A binder for this site had to recognize a surface made largely of loops, where hydrophobic side chains lay among charged groups and exposed backbone. Covering such a surface can shield nonpolar atoms from water, but it can also strip water from polar groups that then need new partners. The target was subunit H of the tungsten-containing formylmethanofuran dehydrogenase from Methanococcus, or possibly one domain of it, and the binder was a 93-residue minibinder. All structures and changes in binding described here were computed, not measured.

Target sequence: MPEHILSGIKAVVAINMRKEGKLQREIAEFLEMDRSIISHYLHGRYPSDKVMRVSEEIISLPKEHGIPLITSLGDNKQITKKLIERIYNITISIDMEKCIACGKCLECEYGAISVYSEDIGISIDREKCILCCKCVSECPVGALKIVK

Starting binder: GPRDERALRRFERMVRREVRKFDRRLKRKLKKAPPKDRELVVYQESAEQRQRFVAVLRELGLSEDVRDRGIRATNREVKRVGRRYMREVRRQQ

Predicted structure:
Amino acid sequence: MPEHILSGIKAVVAINMRKEGKLQREIAEFLEMDRSIISHYLHGRYPSDKVMRVSEEIISLPKEHGIPLITSLGDNKQITKKLIERIYNITISIDMEKCIACGKCLECEYGAISVYSEDIGISIDREKCILCCKCVSECPVGALKIVK
Amino acid sequence: GPRDERALRRFERMVRREVRKFDRRLKRKLKKAPPKDRELVVYQESAEQRQRFVAVLRELGLSEDVRDRGIRATNREVKRVGRRYMREVRRQQ
């Protein structure tokens, strides 16, 4: 039931954004959902209590576990990226002093990593990056890092 | 500890010898390469040399902080040589 869990995570995020003072319109725009669906979530018409509890547990996982789970829950990786950004407040950085140009991260299936010829290293296209963080876990020297 | 530091010092002596070899090898390869390929030769040779140094360094079983110091130091040495050749190659174009 991945679709229900993804909806649960979206609902938790929507509720939290509302608590921070975001307008329903702003929340709907961020999540790319109809305002009516956001209104339903904020008035208790969210997925079941059981789904909401599981969603909270997923969001509470350490990012090393939560990010792969959230990434896998949806086909629209730009949406899962937005959820990951909101939940963890992270980006990926490159420590160029540690990069050995081995090319492992160029296997990124979203094409987000390319050769940066002027510094004999790599660069990240942040629009293409979906924050799945696979490249971080696979870097042999720890040059790619998750940062806040 | 002291054992890791001694191993790193031995490794650094080897790096000094190997960087001189890398310099000579890159010079030879650049003379043979068509001008259009020379930037790529500098990039590839530099990357391969960094990877060789890291492979040796990892075999030493050093603590993470000592190993990271070694990675940064050897990367700097290889990059210094590679940047010098890259500037020369770009001047010729």

The binder met the target with its second and third helices. From helix 2, Tyr43 rested on the target's strand residues Val115 and Ile120, while Arg50, Gln51 and Val54 gathered around the target's loop residue Ile100. From helix 3, Asp68, Ile71, Arg72, Asn75 and Lys79 faced the target loop running from Asp95 to Cys99, and Arg83 paired with the target's Asp119. Each step was compared with the baseline, meaning the best design up to that point. Substitutions always refer to the binder.

The modeled complex for the first step suggested that p.Asp68Thr greatly loosened binding. Asp68, on helix 3, had formed a salt bridge with the target's Lys98, and with threonine there the binder could not be placed reliably. Threonine is uncharged and less suited to a helix, so the loss of the ion pair was a plausible cause, though perhaps not the only one.

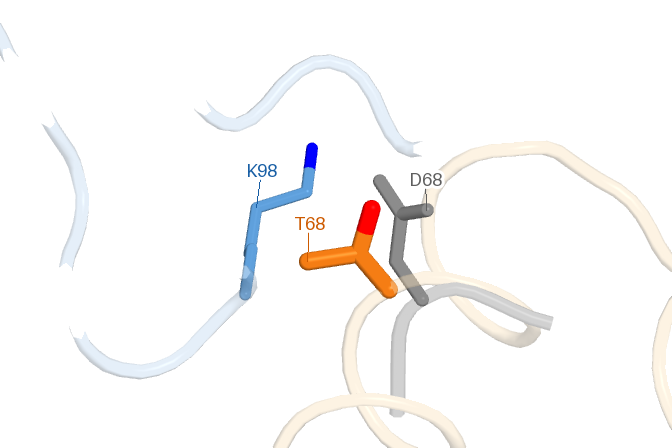
The p.Asp68Thr substitution beside target Lys98, with the old side chain in gray, the new one in orange and target residues in blue. Each close-up shows one of several predicted models, with close polar atoms joined by dashes; the description keeps to bonds found in a majority of the models.

The next substitution, p.Asn75Ile, was predicted to be strongly affinity-reducing. Asn75, also on helix 3, had hydrogen-bonded to the backbone of the target's Glu97 and Cys99. The variant yielded no trustworthy arrangement of the complex. Isoleucine differs from asparagine in both polarity and shape, and this step alone could not tell which difference mattered.

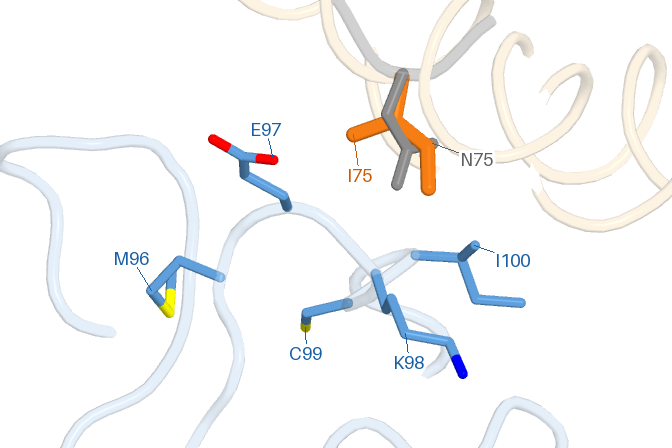
The p.Asn75Ile substitution with the target loop from Met96 to Ile100.

Introduced into helix 2, p.Gln51Tyr compromised the predicted affinity. Gln51 had hydrogen-bonded to the backbone of the target's Ile100 and Ala101 and lain against Ile100 and Cys102. Tyrosine kept only the contact with Ile100, and the binder's Arg83 also lost its salt bridge to Asp119. The rigid ring probably fitted this loop less well than a slender, flexible side chain.

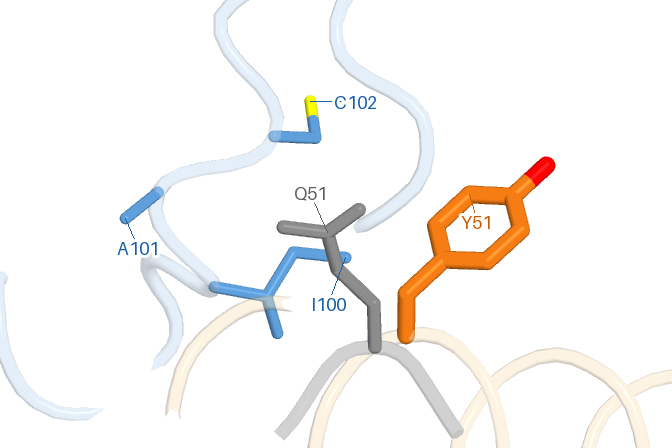
The p.Gln51Tyr substitution near target Ile100, Ala101 and Cys102.

With p.Gln51Glu and p.Arg83Ile together, the binder was predicted to perform about like the baseline. Glu51, lacking an amide to donate hydrogen bonds, retained only the contact with the target's Cys102. On helix 3, Ile83 gave up the salt bridge to Asp119 and settled against Ile120. The binder's Tyr43 and Ala47 gained contact with the target's Ala101, and its Ser46 with Ile120. New packing may have offset the lost polar interactions, but the individual effects could not be separated, and neither substitution was kept.

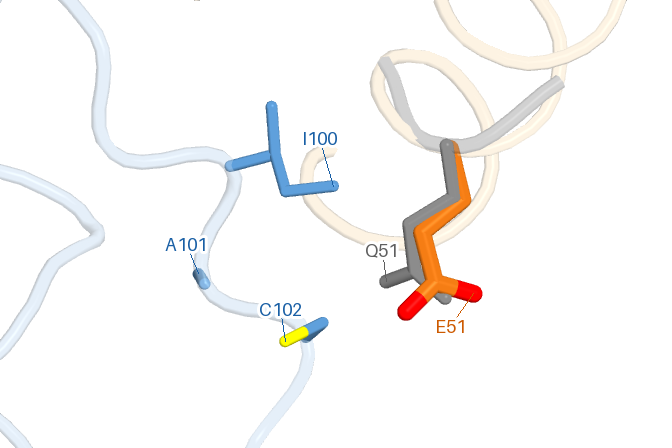
The p.Gln51Glu substitution near target Ile100, Ala101 and Cys102.

The pair p.Val54Tyr and p.Arg83Val improved predicted binding. On helix 2, Val54 had touched only the target's Ile100, whereas tyrosine spanned Ile100 and Val141. Val83 lost the salt bridge to Asp119 and merely grazed Glu118. Elsewhere, the binder's Arg90 gained a hydrogen bond to the target's Ser117, while Gln51 and Arg58 lost theirs to the backbone of Ile100 and Pro140, respectively. Wider hydrophobic coverage was a reasonable explanation, although neither substitution could be credited alone. Both entered the baseline.

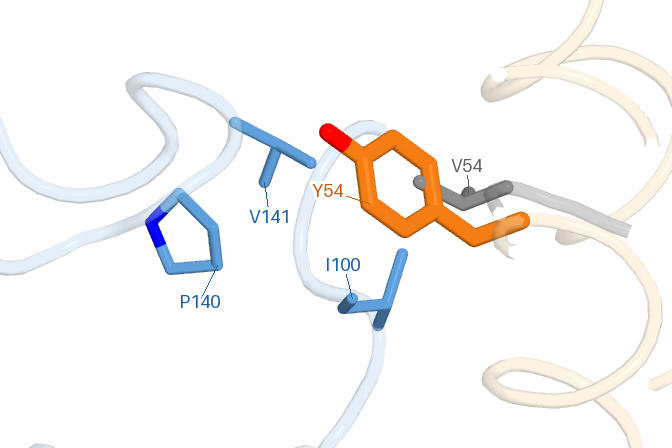
The p.Val54Tyr substitution with target Ile100, Pro140 and Val141.

Modeling suggested that p.Asn75Leu loosened binding sharply relative to this new baseline. Asn75 had been lying against the target's Glu97 and bonding to the backbone of Glu97 and Cys99, but the leucine variant had no dependable docked position. Leucine is comfortable in helices, so poor helix formation was an unlikely cause. Its bulk may have been hard to accommodate so near the target's main chain.

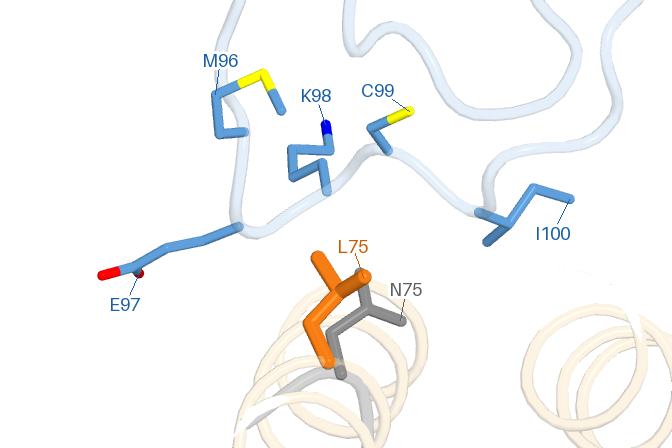
The p.Asn75Leu variant laid onto the earlier design's pose, with target residues Met96 to Ile100.

For p.Ile71Lys, the prediction was a large reduction in affinity. Ile71, on helix 3, had nestled against the target's Lys98 and Val141, and with lysine no convincing complex emerged. The hydrocarbon stem of a lysine such as Lys98 can serve as a packing surface. The substitution probably spoiled that nonpolar contact while bringing like charges together.

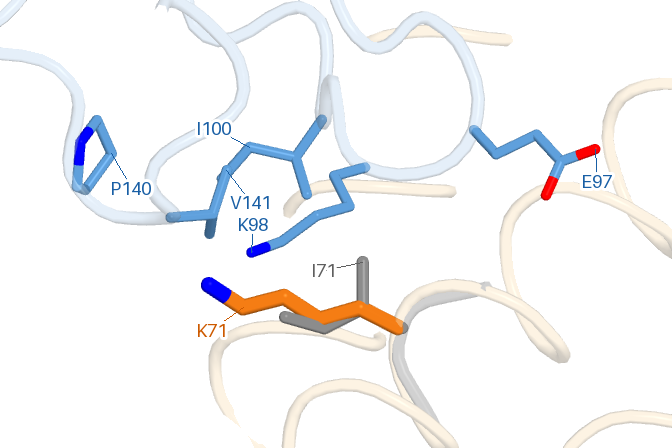
The p.Ile71Lys variant laid onto the earlier design's pose, near target Lys98, Val141 and their neighbors.

Placed in helix 2, p.Ala47Val lowered the computed affinity. Ala47 had only brushed the target's Ile100 and Ala101. Valine made fuller contact with Ala101, but the binder's Arg50 came away from Ile100 and its Gln51 from Cys102. The larger side chain seemed to act as a wedge, gaining a contact at its neighbors' expense.

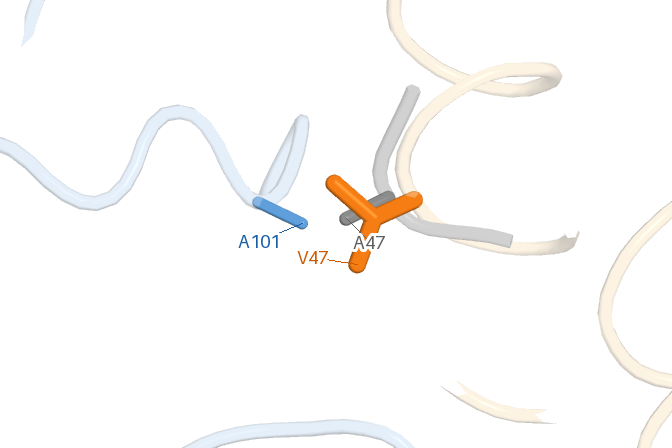
The p.Ala47Val substitution opposite target Ala101.

A binder carrying p.Lys79Val was predicted to underperform the baseline by a wide margin. In the baseline, Lys79 reached from helix 3 to lie against the target's Asp119 and form a salt bridge with it. With valine, the binder's position became uncertain. A short, neutral side chain presumably lacked both the reach and the charge for that role.

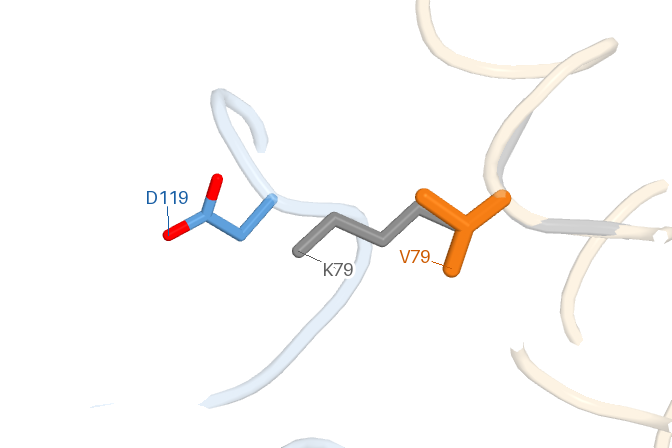
The p.Lys79Val variant laid onto the earlier design's pose, with target Asp119.

When introduced into helix 3, p.Arg72Asp severely impaired modeled binding. Arg72 had formed salt bridges with the target's Asp95 and Glu97 and rested on Glu97 and Lys98, despite lying near the positive charges of Lys98 and Lys145. Aspartate lost the bridges and the packing, and set a negative charge close to Glu97. Repulsion, together with the lost coverage, probably accounted for the result.

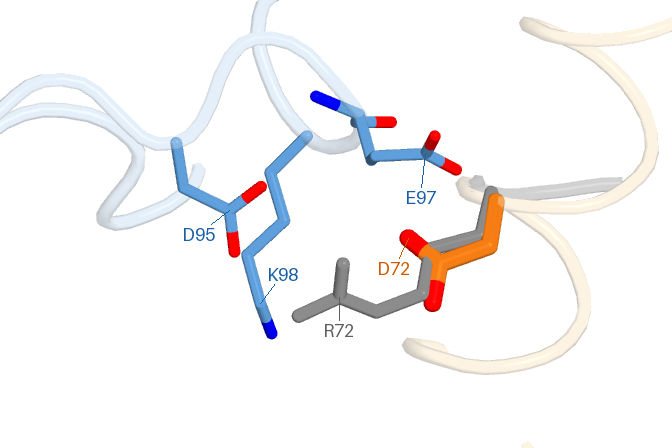
The p.Arg72Asp substitution with target Asp95, Glu97 and Lys98.

The model indicated that p.Tyr43Ala combined with p.Tyr54Ile, both on helix 2, made binding much looser. Tyr43 had covered the target's Val115, Ile120 and Gly121, whereas alanine scarcely reached Ile120. Ile54 kept Ile100 but lost Val141. The binder's Arg50 also lost its hydrogen bonds to the backbone of Cys99 and Ile120, and Arg90 its bond to Ser117. Shrinking both side chains probably uncovered too much hydrophobic surface, though the share due to each was unknown.

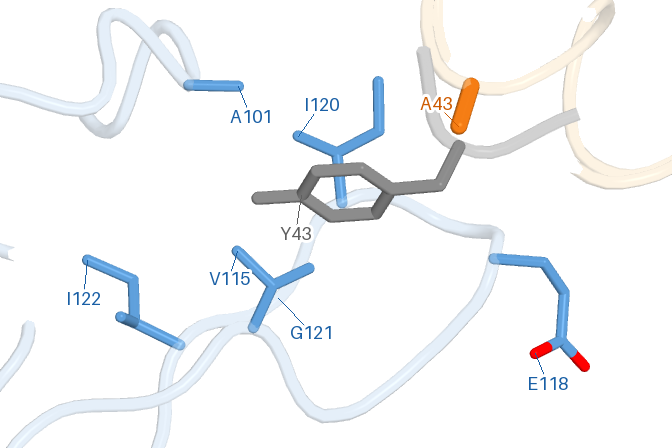
The p.Tyr43Ala substitution with target Val115, Ile120, Gly121 and nearby residues.

On its own, p.Tyr54Leu was predicted to be roughly affinity-neutral. Leucine held the target's Val141 but let go of Ile100. The binder's Tyr43 gained contact with Ala101, and Arg58 and Asn75 gained hydrogen bonds to the backbone of Pro140 and Lys98, respectively. Meanwhile Gln51 lost its bond to Ala101 and Arg90 its bond to Ser117. An aromatic ring thus appeared dispensable at position 54, although Tyr54 stayed in the baseline.

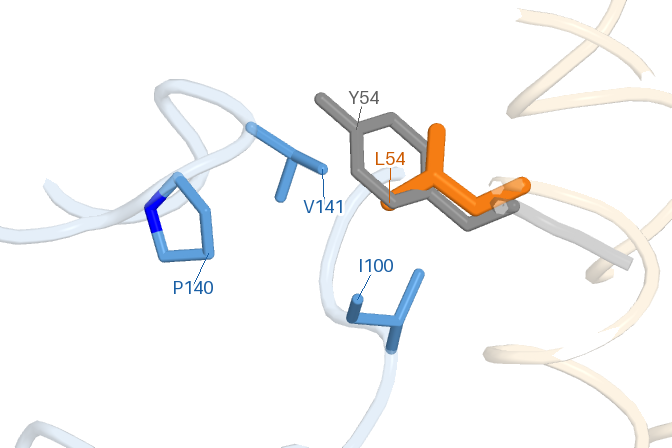
The p.Tyr54Leu substitution with target Ile100, Pro140 and Val141.

With p.Arg72His, the predicted affinity was compromised. Histidine preserved the packing against the target's Glu97 and Lys98, but not arginine's salt bridges to Asp95 and Glu97. Being mostly neutral, it avoided the repulsion seen with aspartate, which may explain why the setback was smaller.

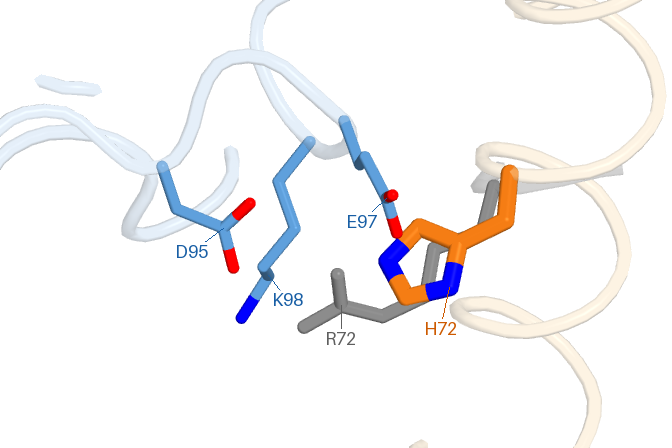
The p.Arg72His substitution with target Asp95, Glu97 and Lys98.

The p.Asn75Lys binder was computed to fall far short of the baseline. Lysine traded the backbone hydrogen bonds of Asn75 for a salt bridge with the target's Glu97, and the whole binder shifted. Its Tyr43 left Ile120 for Ala101 and Ile122, its Val42 moved onto Ile120, and its Arg50 lost both the contact with Ile100 and the bond to the Cys99 backbone. The long side chain apparently could not be housed without disturbing the rest of the interface.

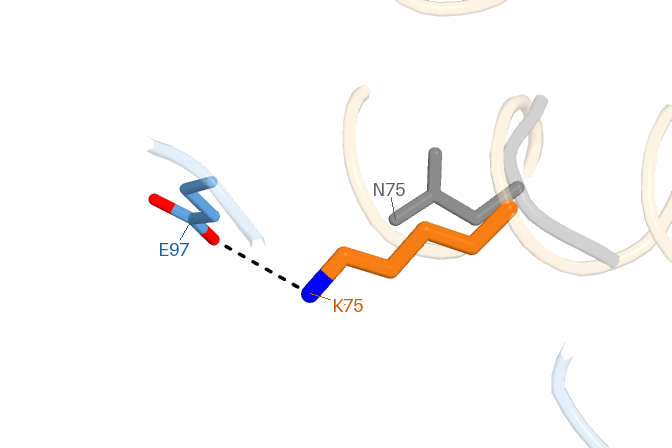
The p.Asn75Lys substitution near target Glu97, with the old binder laid onto the new pose.

The substitution p.Arg72Ile had little effect on predicted binding and was not carried forward. Isoleucine lay against the target's Glu97 and Lys98 without any salt bridge. The binder also lost the Arg50 bond to the Ile120 backbone, the Asn75 packing on Glu97 and the Arg90 bond to Ser117. Arginine's salt bridges therefore seemed replaceable, perhaps because their benefit was partly canceled by the target's nearby lysines. The contacts did not explain why isoleucine fared better than histidine.

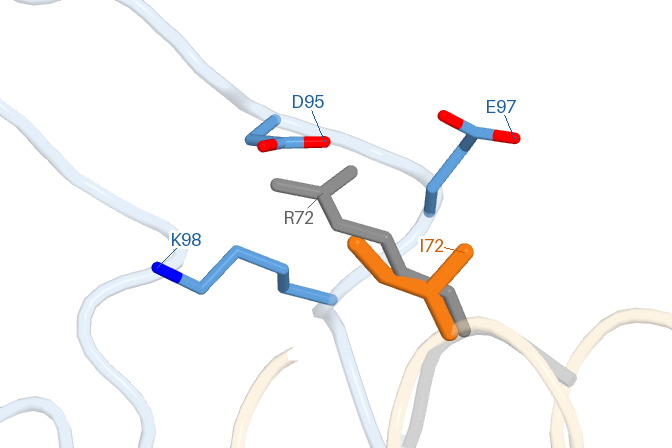
The p.Arg72Ile substitution with target Asp95, Glu97 and Lys98.

The modeled complex suggested that p.Asn75Val tightened binding, and it joined the baseline. Valine gave up the hydrogen bonds to the backbone of the target's Glu97 and Cys99 and fitted against Glu97 and Lys98. The binder's Arg72 lost its packing on Glu97, and Arg90 its bond to Ser117. Asparagine's hydrogen bonds were evidently not required. Since isoleucine, leucine and lysine had all fared badly here, the likeliest reading was a tight space that suited only a compact side chain. Isoleucine exceeds valine by just one carbon, though it had been tried on the starting design.

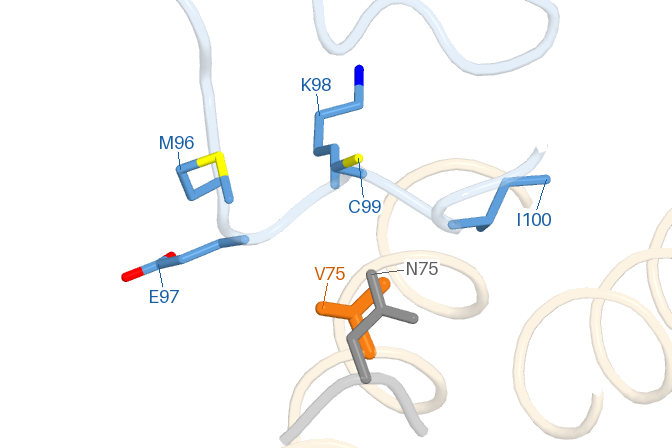
The p.Asn75Val substitution with the target loop from Met96 to Ile100.

For p.Arg50Met, the prediction was affinity-enhancing, and this substitution was retained. On helix 2, Arg50 had touched the target's Ile100 and Ile120 and hydrogen-bonded to the backbone of Cys99 and Ile120. Methionine kept only the contact with Ile100. However, the binder's Tyr43 now reached Ser117, and its Lys79 gained packing on Ile120 and a hydrogen bond to the Asp119 backbone. A flexible, neutral side chain may have avoided the cost of burying a charge between isoleucines while letting other residues settle closer.

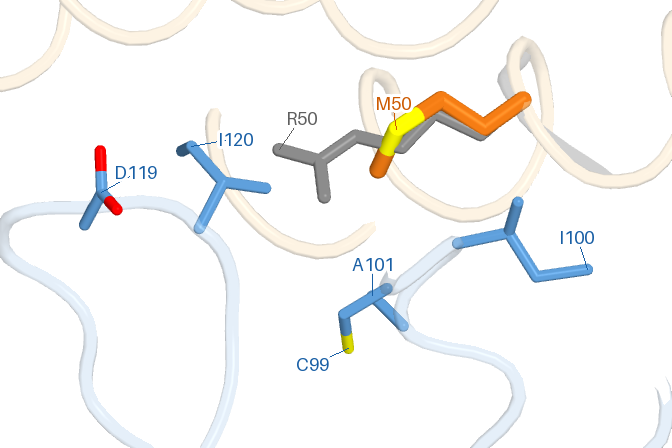
The p.Arg50Met substitution with target Cys99, Ile100, Ala101, Asp119 and Ile120.

The best design overall carried p.Arg50Met, p.Val54Tyr, p.Asn75Val and p.Arg83Val. It was predicted to bind far better than the starting design, and its interface was modeled with confidence.

Final binder: GPRDERALRRFERMVRREVRKFDRRLKRKLKKAPPKDRELVVYQESAEQMQRFYAVLRELGLSEDVRDRGIRATVREVKRVGVRYMREVRRQQ

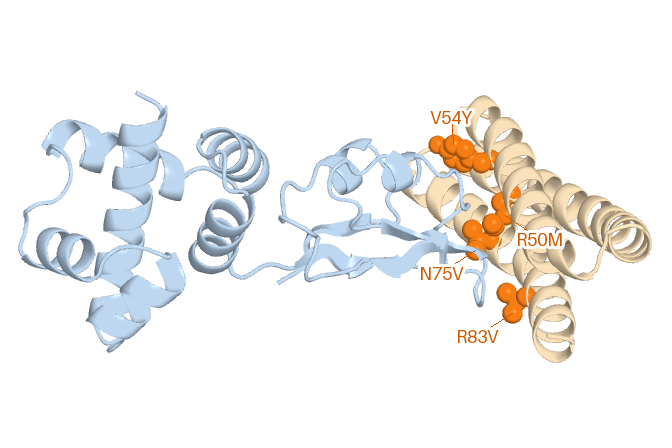
The whole final complex, with the target in pale blue, the binder in pale orange and the side chains that differ from the start as orange spheres.

Taken together, the predictions favored a closely fitted nonpolar center supported by selected ion pairs. On helix 2, they favored methionine at position 50 against the target's Ile100, and tyrosine or leucine at 54 reaching Val141. Ala47 was best left small, and Gln51 suited the loop at Ala101 and Cys102 better than tyrosine did. Tyr43 covered the target's Val115, Ile120 and Gly121, though its importance was never tested alone. On helix 3, the predictions favored hydrophobic Ile71 against the target's Lys98 and Val141, compact Val75 against Glu97 and Lys98, acidic Asp68 opposite Lys98, and long, basic Lys79 opposite Asp119. Position 72 accepted arginine or isoleucine, and position 83 did not appear to need its charge. The changes to avoid, by these predictions, were extra bulk at 47, 51 or 75, a positive charge at 71, aspartate or histidine at 72, loss of the ion pairs at 68 and 79, and shrinking 43 and 54 together.